Minibinder variants against universal stress protein UspE

Target, UspE from Rhodobacterales (possibly a single domain): MLPQVNDILFATDLSENANNALRHALSMAQAHDARVHVLHVTEPLTQDAIVTMQLFFQDEASRKKAIKDRHASVKAMLKTNQKDFVKSLSKEEKEAYKRVESVELVDGHPAESILQRAKEFNCGLIVMGTHEHGTGHTFIGTVVKRVLRRSSIPTLVVPHLG

Starting minibinder: GPKERFYKLYLKLGMAAFYAIDGPKNKKDQRKLERLGREVEKSFKKNPKYLSKKEQKNVRAGLEHYEYIRKQVAAQ

Predicted structure:
Amino acid sequence: MLPQVNDILFATDLSENANNALRHALSMAQAHDARVHVLHVTEPLTQDAIVTMQLFFQDEASRKKAIKDRHASVKAMLKTNQKDFVKSLSKEEKEAYKRVESVELVDGHPAESILQRAKEFNCGLIVMGTHEHGTGHTFIGTVVKRVLRRSSIPTLVVPHLG
Amino acid sequence: GPKERFYKLYLKLGMAAFYAIDGPKNKKDQRKLERLGREVEKSFKKNPKYLSKKEQKNVRAGLEHYEYIRKQVAAQ
Repeated sequence: MLPQVNDILFATDLSENANNALRHALSMAQAHDARVHVLHVTEPLTQDAIVTMQLFFQDEASRKKAIKDRHASVKAMLKTNQKDFVKSLSKEEKEAYKRVESVELVDGHPAESILQRAKEFNCGLIVMGTHEHGTGHTFIGTVVKRVLRRSSIPTLVVPHLG
Repeated sequence: GPKERFYKLYLKLGMAAFYAIDGPKNKKDQRKLERLGREVEKSFKKNPKYLSKKEQKNVRAGLEHYEYIRKQVAAQ
């Protein structure tokens, strides 16, 4: 029996290139009569972010507020990103967007969170975009490499359009 | 007062730098970071007597770190 694709996980980094990757996820969902689950993962603080927090936020209350405001800001950006994406769609494409079942923000390590949510939704396909390296060439990021290495679920990697 | 106004602006710069490191990267966020950096630097250069010596030292370290972050963001 050939594999079934009833659910698709789309992992977004909220970039403009991610919108092109979402269009491909919607195309695949339409072809398979599948649902799309949109996920953004908020990464742990980098060392540069920790130092920024220490230098600009003078007390513990300010630091806790910065972390909370970052999470709220990312959540608002995800919401705006999807709203703007829908506005950019044609009438036919808006019909395809109805296949988006959920839009979710998760805190954690991106590759691990993507794989976990794909399993929890019983996804038959993961869709991810790539990045542009500073020279205009497509860069396959660390998260995409880790997903490809660890996933038993087929992954569609959508190139940056430049 | 002037100290509260300065720290309100300084915290905005910190949040913009914080966001630029770990949030989505785009030209709009880069321009916002640079605008806030210029505003803080200008305000700090006005001889900020309302800040203690320790506070001034901390702000200088923060502005040096901001410049590092700005260069990292611009190089992307």

The structures and binding outcomes here are all computed predictions, with no laboratory measurements behind them.

1. Q: What do Tyr10Phe and Leu11Tyr do in the starting binder's first helix? A: Predicted affinity stays about the same. Without its hydroxyl, binder position 10 loses a hydrogen bond to the backbone of target Leu55, but the new rings still lie against target Phe56 and Phe57. Binder Tyr19 gains contacts with target Asp69 and Arg70, which may compensate. The start remains the running best.

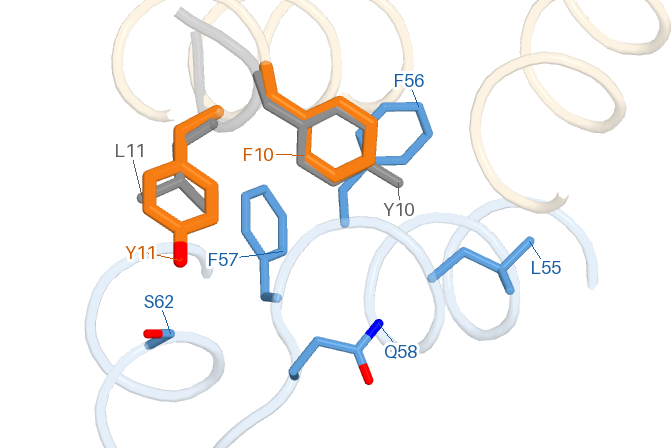
Leu11Tyr and Tyr10Phe near target Leu55, Phe56 and Phe57, with old side chains gray, new ones orange and target residues blue. Only one of the repeated predictions is pictured each time, with dashes for its possible hydrogen bonds; the text goes by what most predictions agree on, which may be fewer bonds.

2. Q: How does the binder respond to Gly14Leu, Met15Val and Ala61Val? A: It is predicted to bind far more weakly, with no reliable placement on the target. Binder Gly14 sat close to target Thr52, Phe56 and Phe57, while Met15 reached target Ala66, Asp69 and Arg70. Crowding at the first site and lost reach at the second are both plausible causes.

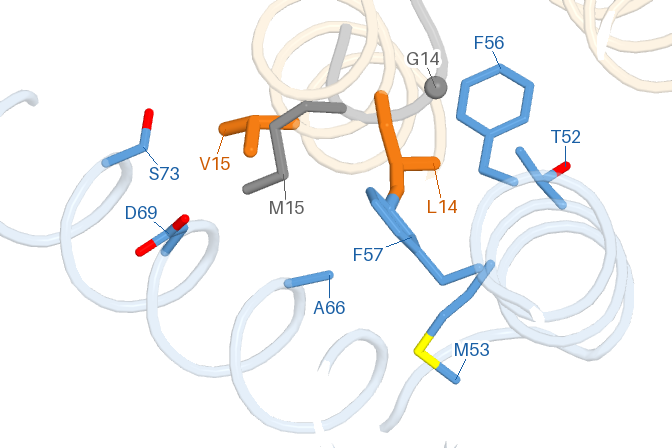
Gly14Leu and Met15Val with target Thr52, Phe56, Phe57, Ala66 and Asp69.

3. Q: What follows from Phe18Ile and Gly23Tyr? A: The pair is expected to enhance affinity greatly. In the binder's loop, where glycine had no lasting contact, Tyr23 nestles against target Leu14, His40, Val74 and Met77 and hydrogen-bonds to His40. A ring with a polar tip suits such a mostly nonpolar patch. Binder position 18 exchanges target Leu45 and Ala49 for Thr52, keeping Met53 and Arg70. Neither replacement is tested alone, and both enter the new running best.

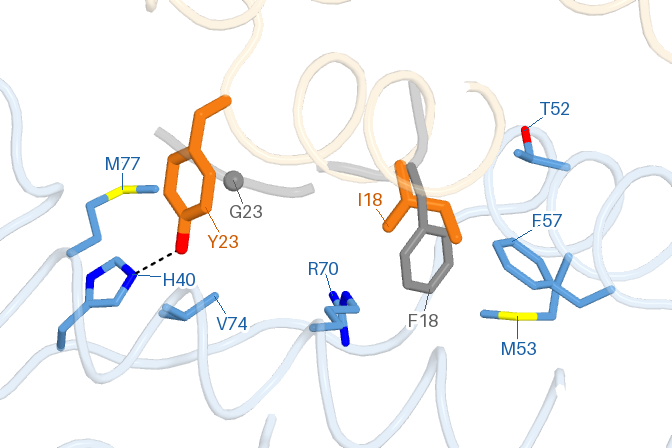
Phe18Ile and Gly23Tyr among target His40, Thr52, Met53, Val74 and Met77.

4. Q: Do Tyr19Gln, Tyr68Ile and Ile69Asp alter binding? A: Computed affinity is essentially unchanged, so none is kept. Binder Gln19 only grazes target Ser73, where tyrosine had rested. In the third helix, positions 68 and 69 let go of target Asp48, and the new aspartate hydrogen-bonds to target Thr52. That may help offset the hydrogen bonds to the target backbone lost by binder Tyr10 and His65.

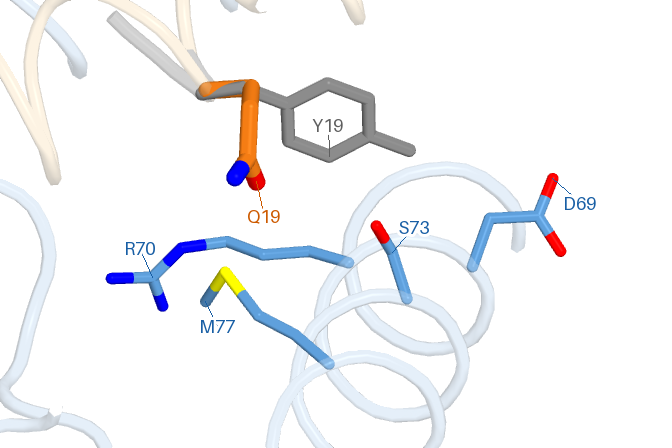
Tyr19Gln beside target Asp69, Arg70, Ser73 and Met77.

5. Q: What happens with Met15Asp and Ile69Met? A: A large drop in affinity is predicted, and no dependable complex emerges. Binder Met15 lay against target Phe57, Ala66 and Asp69, and Ile69 against target Asp48. Aspartate at 15 would put a negative charge beside nonpolar groups and another acid, a likely penalty, although the second replacement may contribute.

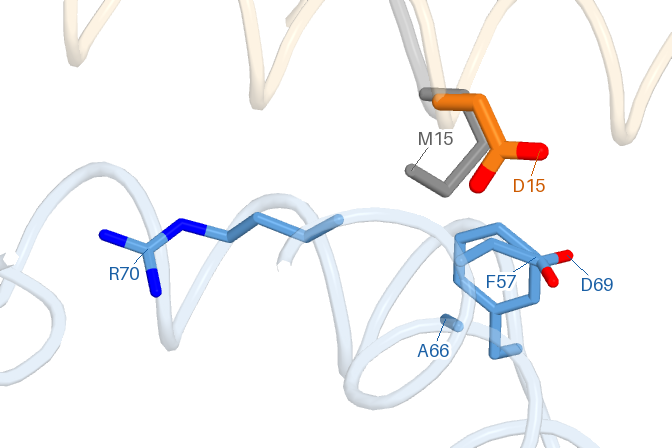
Met15Asp with target Phe57, Ala66, Asp69 and Arg70.

6. Q: How does the mutant with Gly14Phe, Tyr23Ile and Gly62Tyr fare? A: It is predicted to bind much more weakly, and its position is uncertain. Both binder glycines sat near target Phe56, where large rings may not fit together. Isoleucine also cannot supply the hydrogen bond that binder Tyr23 made to target His40.

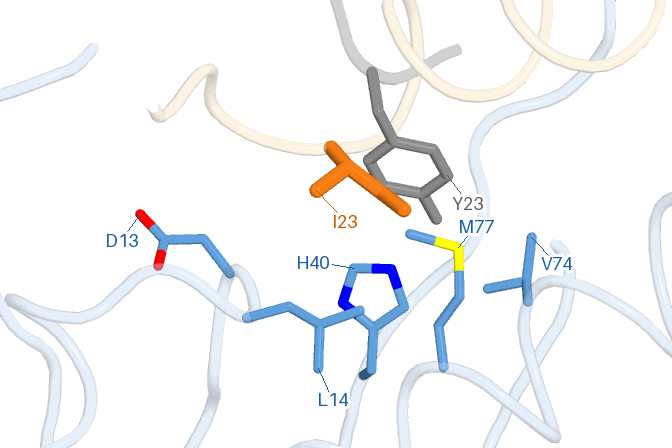
Tyr23Ile with target Leu14, His40, Val74 and Met77.

7. Q: What is the effect of Asp22Met, Lys25Arg and Ala61Arg? A: They are expected to reduce affinity. Binder position 22 gives up a salt bridge with target Arg70 to lie along target Glu43, Leu45, Thr46 and Ala49. The arginines firm up faint contacts, Arg25 with target His131 and Arg61 with target Leu55. These gains apparently fail to repay the salt bridge and the contacts lost by binder Ile18, Tyr23 and His65.

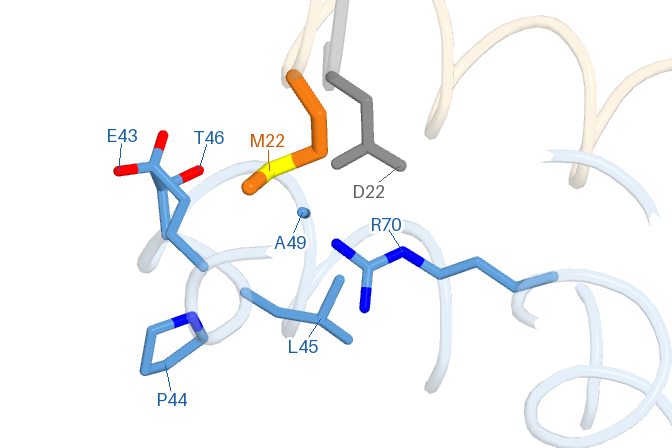
Asp22Met near target Glu43, Leu45, Thr46, Ala49 and Arg70.

8. Q: Where do Gly14Leu, Asn58Leu and Tyr68Asn lead? A: Modelled binding is far weaker, with no trustworthy arrangement of the two chains. Leucine cannot reproduce the side-chain hydrogen bond from binder Asn58 to target Gln58, and position 68 loses the ring that touched target Asp48. Gly14Leu is shared with mutant 2, which suggests crowding there without isolating it.

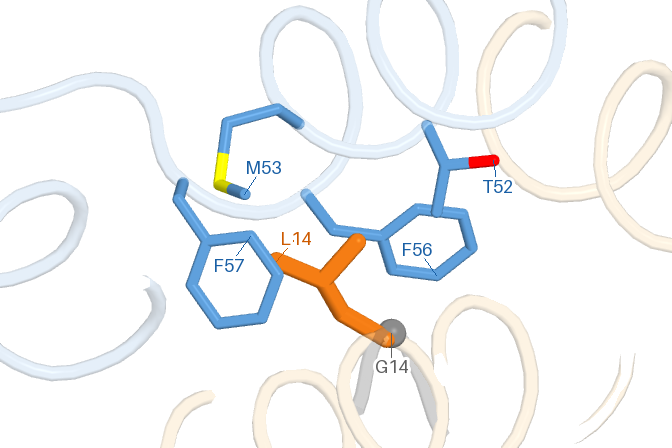
Gly14Leu, with the mutant laid onto the earlier design's pose, near target Thr52, Met53, Phe56 and Phe57.

9. Q: What about Ile18Phe, Tyr23Phe and Ile69Gln? A: These are expected to reduce affinity sharply. Lacking the hydroxyl, binder Phe23 cannot hydrogen-bond to target His40 and retains only Met77 from that patch. Binder Phe18 returns to target Leu45 and Ala49, while position 69 moves from target Asp48 to a hydrogen bond with Thr52. The hydroxyl may hold the ring at 23 in place, though position 18 could matter too.

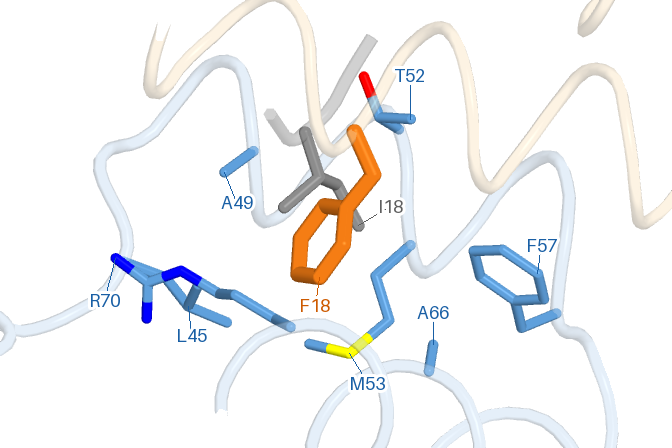
Ile18Phe among target Leu45, Ala49, Thr52, Met53 and Arg70.

10. Q: How do Leu13Trp, Met15Ile and Lys25Ser affect the binder? A: Predicted affinity falls steeply, and the complex cannot be modelled with confidence. Binder Leu13 leaned on target Phe56, Met15 spanned target Phe57, Ala66 and Asp69, and Lys25 hardly reached target His131. Bulky tryptophan or branched isoleucine may upset the first helix's fit, but there are no new contacts to confirm this.

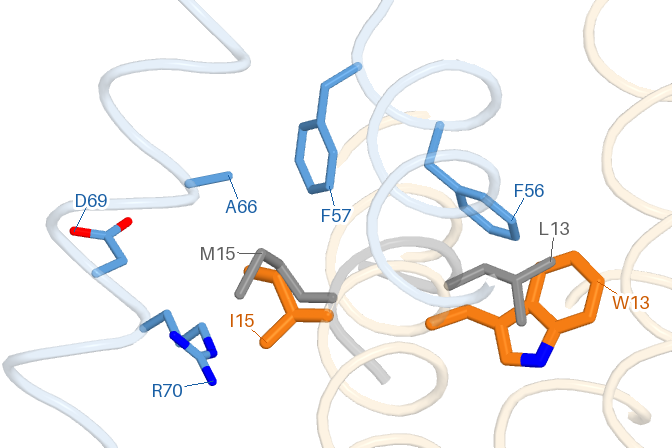
Met15Ile and Leu13Trp with target Phe56, Phe57, Ala66 and Asp69.

11. Q: What comes of Asp22Glu and Gly62Ala? A: The mutant is predicted to bind more weakly. Binder Glu22 keeps the salt bridge to target Arg70, and Ala62 meets target Leu55 and Phe56 more fully than glycine did. However, binder Ile18 loses target Arg70 and Tyr68 loses target Asp48. Even one extra carbon at each site may disturb a close fit.

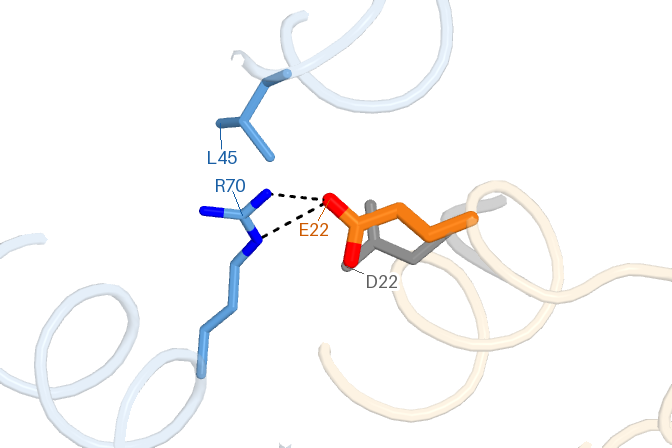
Asp22Glu beside target Leu45 and Arg70.

12. Q: What if Tyr10Phe and Leu11Tyr are joined by Met15Ile? A: Together they are expected to reduce affinity. Binder Tyr11 adds hydrogen bonds to target Asp69 and the Ala66 backbone, but Phe10 lacks the bond to target Leu55, and Ile15 no longer reaches target Asp69. The first two replacements were neutral in mutant 1, pointing to Met15Ile, although that comparison used a different background.

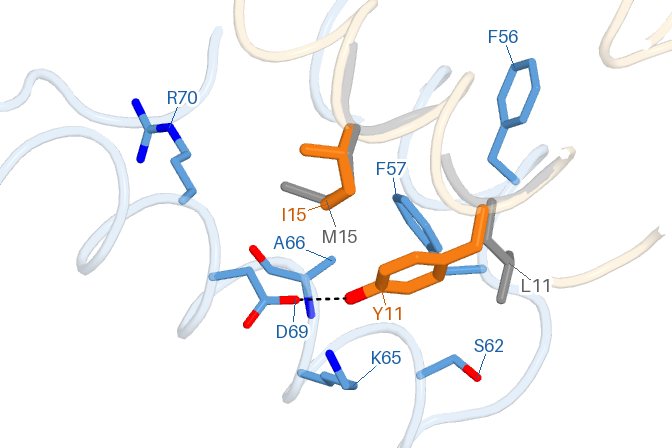
Met15Ile and Leu11Tyr near target Phe57, Lys65, Ala66 and Asp69.

13. Q: How do Tyr19Ser, Tyr23Ser and His65Met compare with the running best? A: Weaker binding is predicted. Neither small serine holds a contact, giving up target Ser73 and the patch around His40. Binder Met65 still touches target Val51 and Leu55 but lacks histidine's hydrogen bonds to target Thr52 and the Asp48 backbone. Losses in both regions probably contribute.

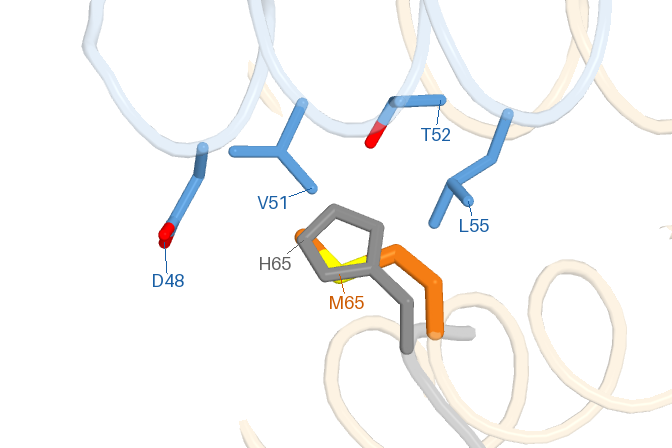
His65Met with target Asp48, Val51, Thr52 and Leu55.

14. Q: What results from combining Tyr10Phe, Asp22Glu and Gly62Ala? A: Computed affinity decreases. As in mutant 11, binder Glu22 pairs with target Arg70 and Ala62 touches target Leu55 and Phe56, while binder Ile18 and Tyr68 lose contacts. Position 10 also forfeits its hydrogen bond to target Leu55. The other two replacements were already unfavorable together, so the cost of Tyr10Phe is unclear.

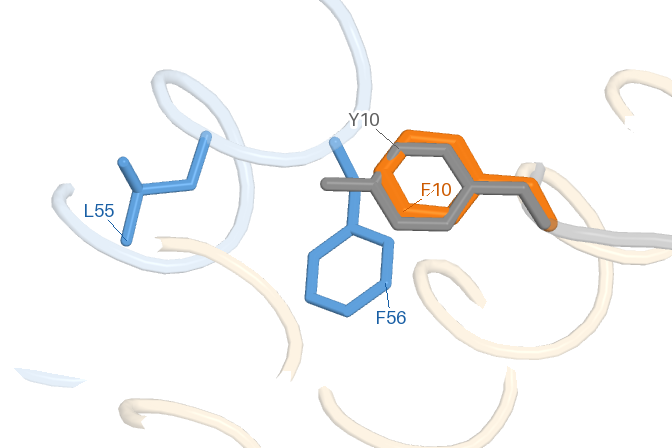
Tyr10Phe beside target Leu55 and Phe56.

15. Q: What do Gly14Phe, Asp22Gln and Asn58Asp bring? A: This mutant is predicted to bind more weakly. Binder Phe14 engages target Thr52, Met53, Phe56 and Phe57, but the binder shifts, and its Leu11 and Met15 leave target Phe57. The ring thus seems to fit only by displacing its neighbors. Neutral Gln22 loses the salt bridge to target Arg70, and binder Asp58 approaches the like charge of target Asp59.

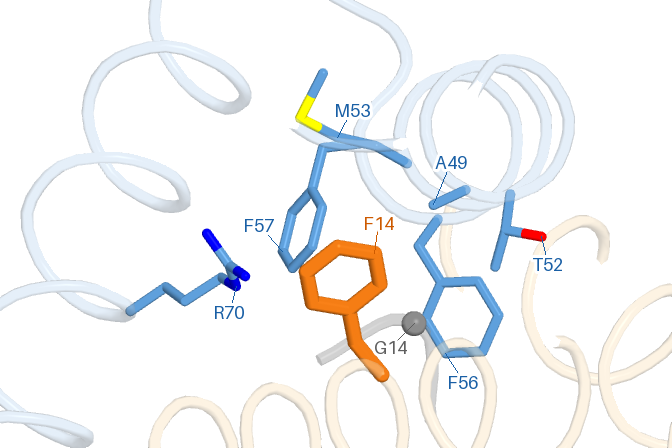
Gly14Phe among target Thr52, Met53, Phe56 and Phe57.

16. Q: How does binding respond to Leu11Gln and Leu13Pro? A: They are expected to reduce affinity greatly. The binder's leucines covered target Phe57 and Phe56, respectively, whereas their successors merely brush Phe56 in a shifted complex. Polar glutamine is a poor match for this aromatic surface, and proline may distort the helix.

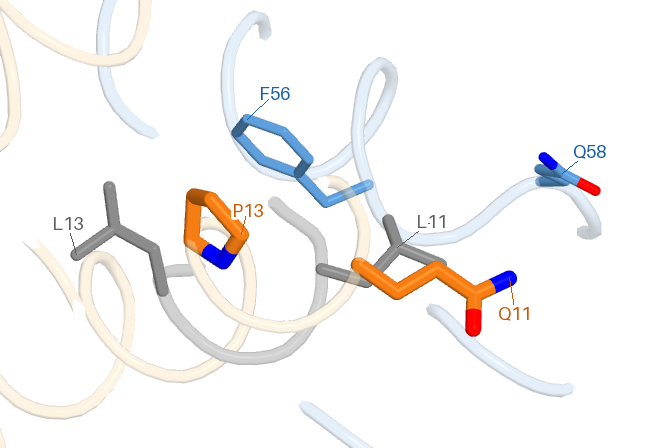
Leu11Gln and Leu13Pro near target Phe56 and Gln58, with the old binder laid onto the new pose.

17. Q: What happens with Ala17Ile, Tyr19Glu and Asp29Leu? A: The mutant is predicted to bind more tightly and becomes the running best. Binder Ile17 rests on target Thr52 and Phe56, where alanine only skimmed Thr52. In the second helix, Leu29 reaches target Met77, where aspartate had no stable partner. Binder Glu19 hydrogen-bonds to target Ser73, which tyrosine simply touched. Added nonpolar contact plausibly helps, but the credit belongs to the set.

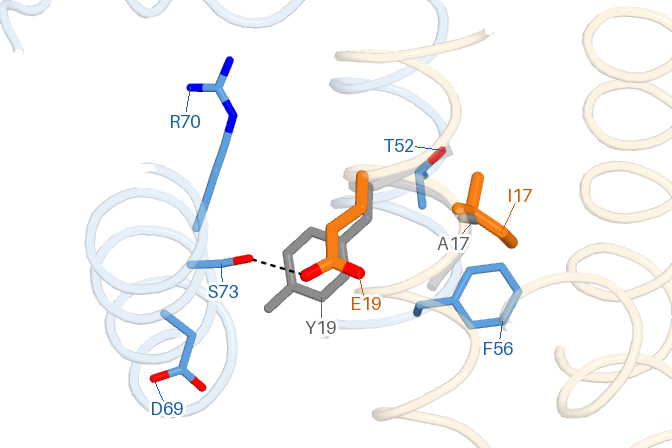
Tyr19Glu and Ala17Ile with target Thr52, Phe56 and Ser73.

18. Q: What is the effect of Leu11Val and Ile69His? A: Expected affinity is much the same, and neither is carried forward. Binder Val11 still touches target Phe57, and His69 still touches target Asp48, so both sites appear to allow some variety. Binder Ile18 trades target Arg70 for Ala49, and His65 loses its bond to the target backbone, without evident net cost.

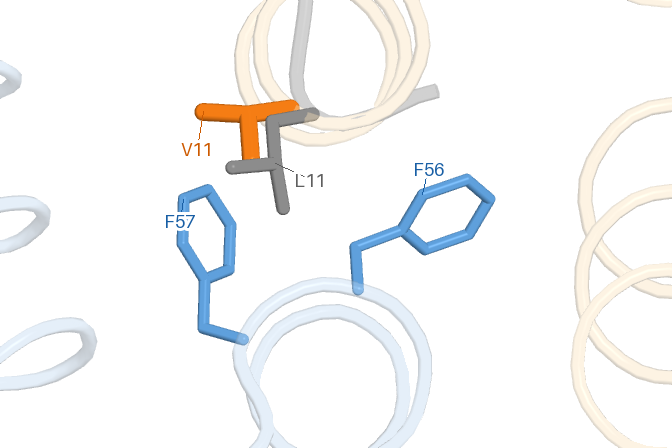
Leu11Val beside target Phe56 and Phe57.

The best design overall is mutant 17, which is predicted to bind far more tightly than the start. It carries Ala17Ile, Phe18Ile, Tyr19Glu, Gly23Tyr and Asp29Leu, and its interface is modelled with confidence.

Final sequence: GPKERFYKLYLKLGMAIIEAIDYPKNKKLQRKLERLGREVEKSFKKNPKYLSKKEQKNVRAGLEHYEYIRKQVAAQ

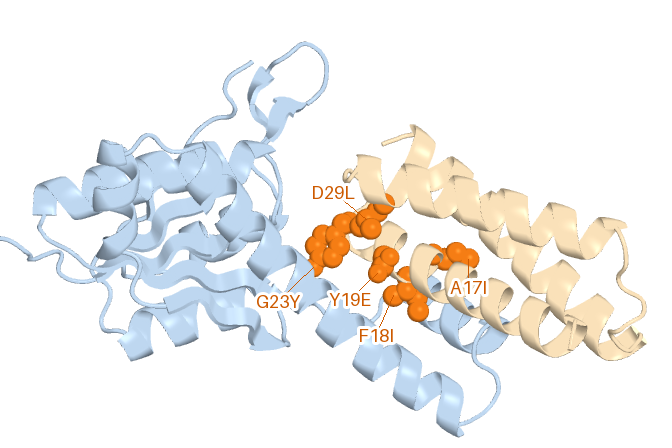
The whole final complex, with the target pale blue, the binder pale orange and side chains that differ from the start as orange spheres.

Against this target, the predictions favor a largely nonpolar face on the binder's first helix. Tyr10, Leu11, Leu13, Met15 and Ile17 cover target Phe56 and Phe57, while binder Ile18 meets target Thr52 and Met53, and Ile21 meets target Asp48 and Ala49. They also favor tyrosine at binder position 23, hydrogen-bonded to target His40, and leucine at 29 against target Met77. The preferred polar pairings are binder Asp22 with target Arg70, Glu19 with target Ser73, and His65 with target Thr52 and the Asp48 backbone. Binder positions 11, 19, 68 and 69 look more adaptable.

The predictions argue against enlarging binder Gly14 or Gly62, putting a branched or charged residue at 15, replacing Asp22 or Tyr23, and placing proline or tryptophan at 13. Each of these preferences is inferred from replacements made in combination.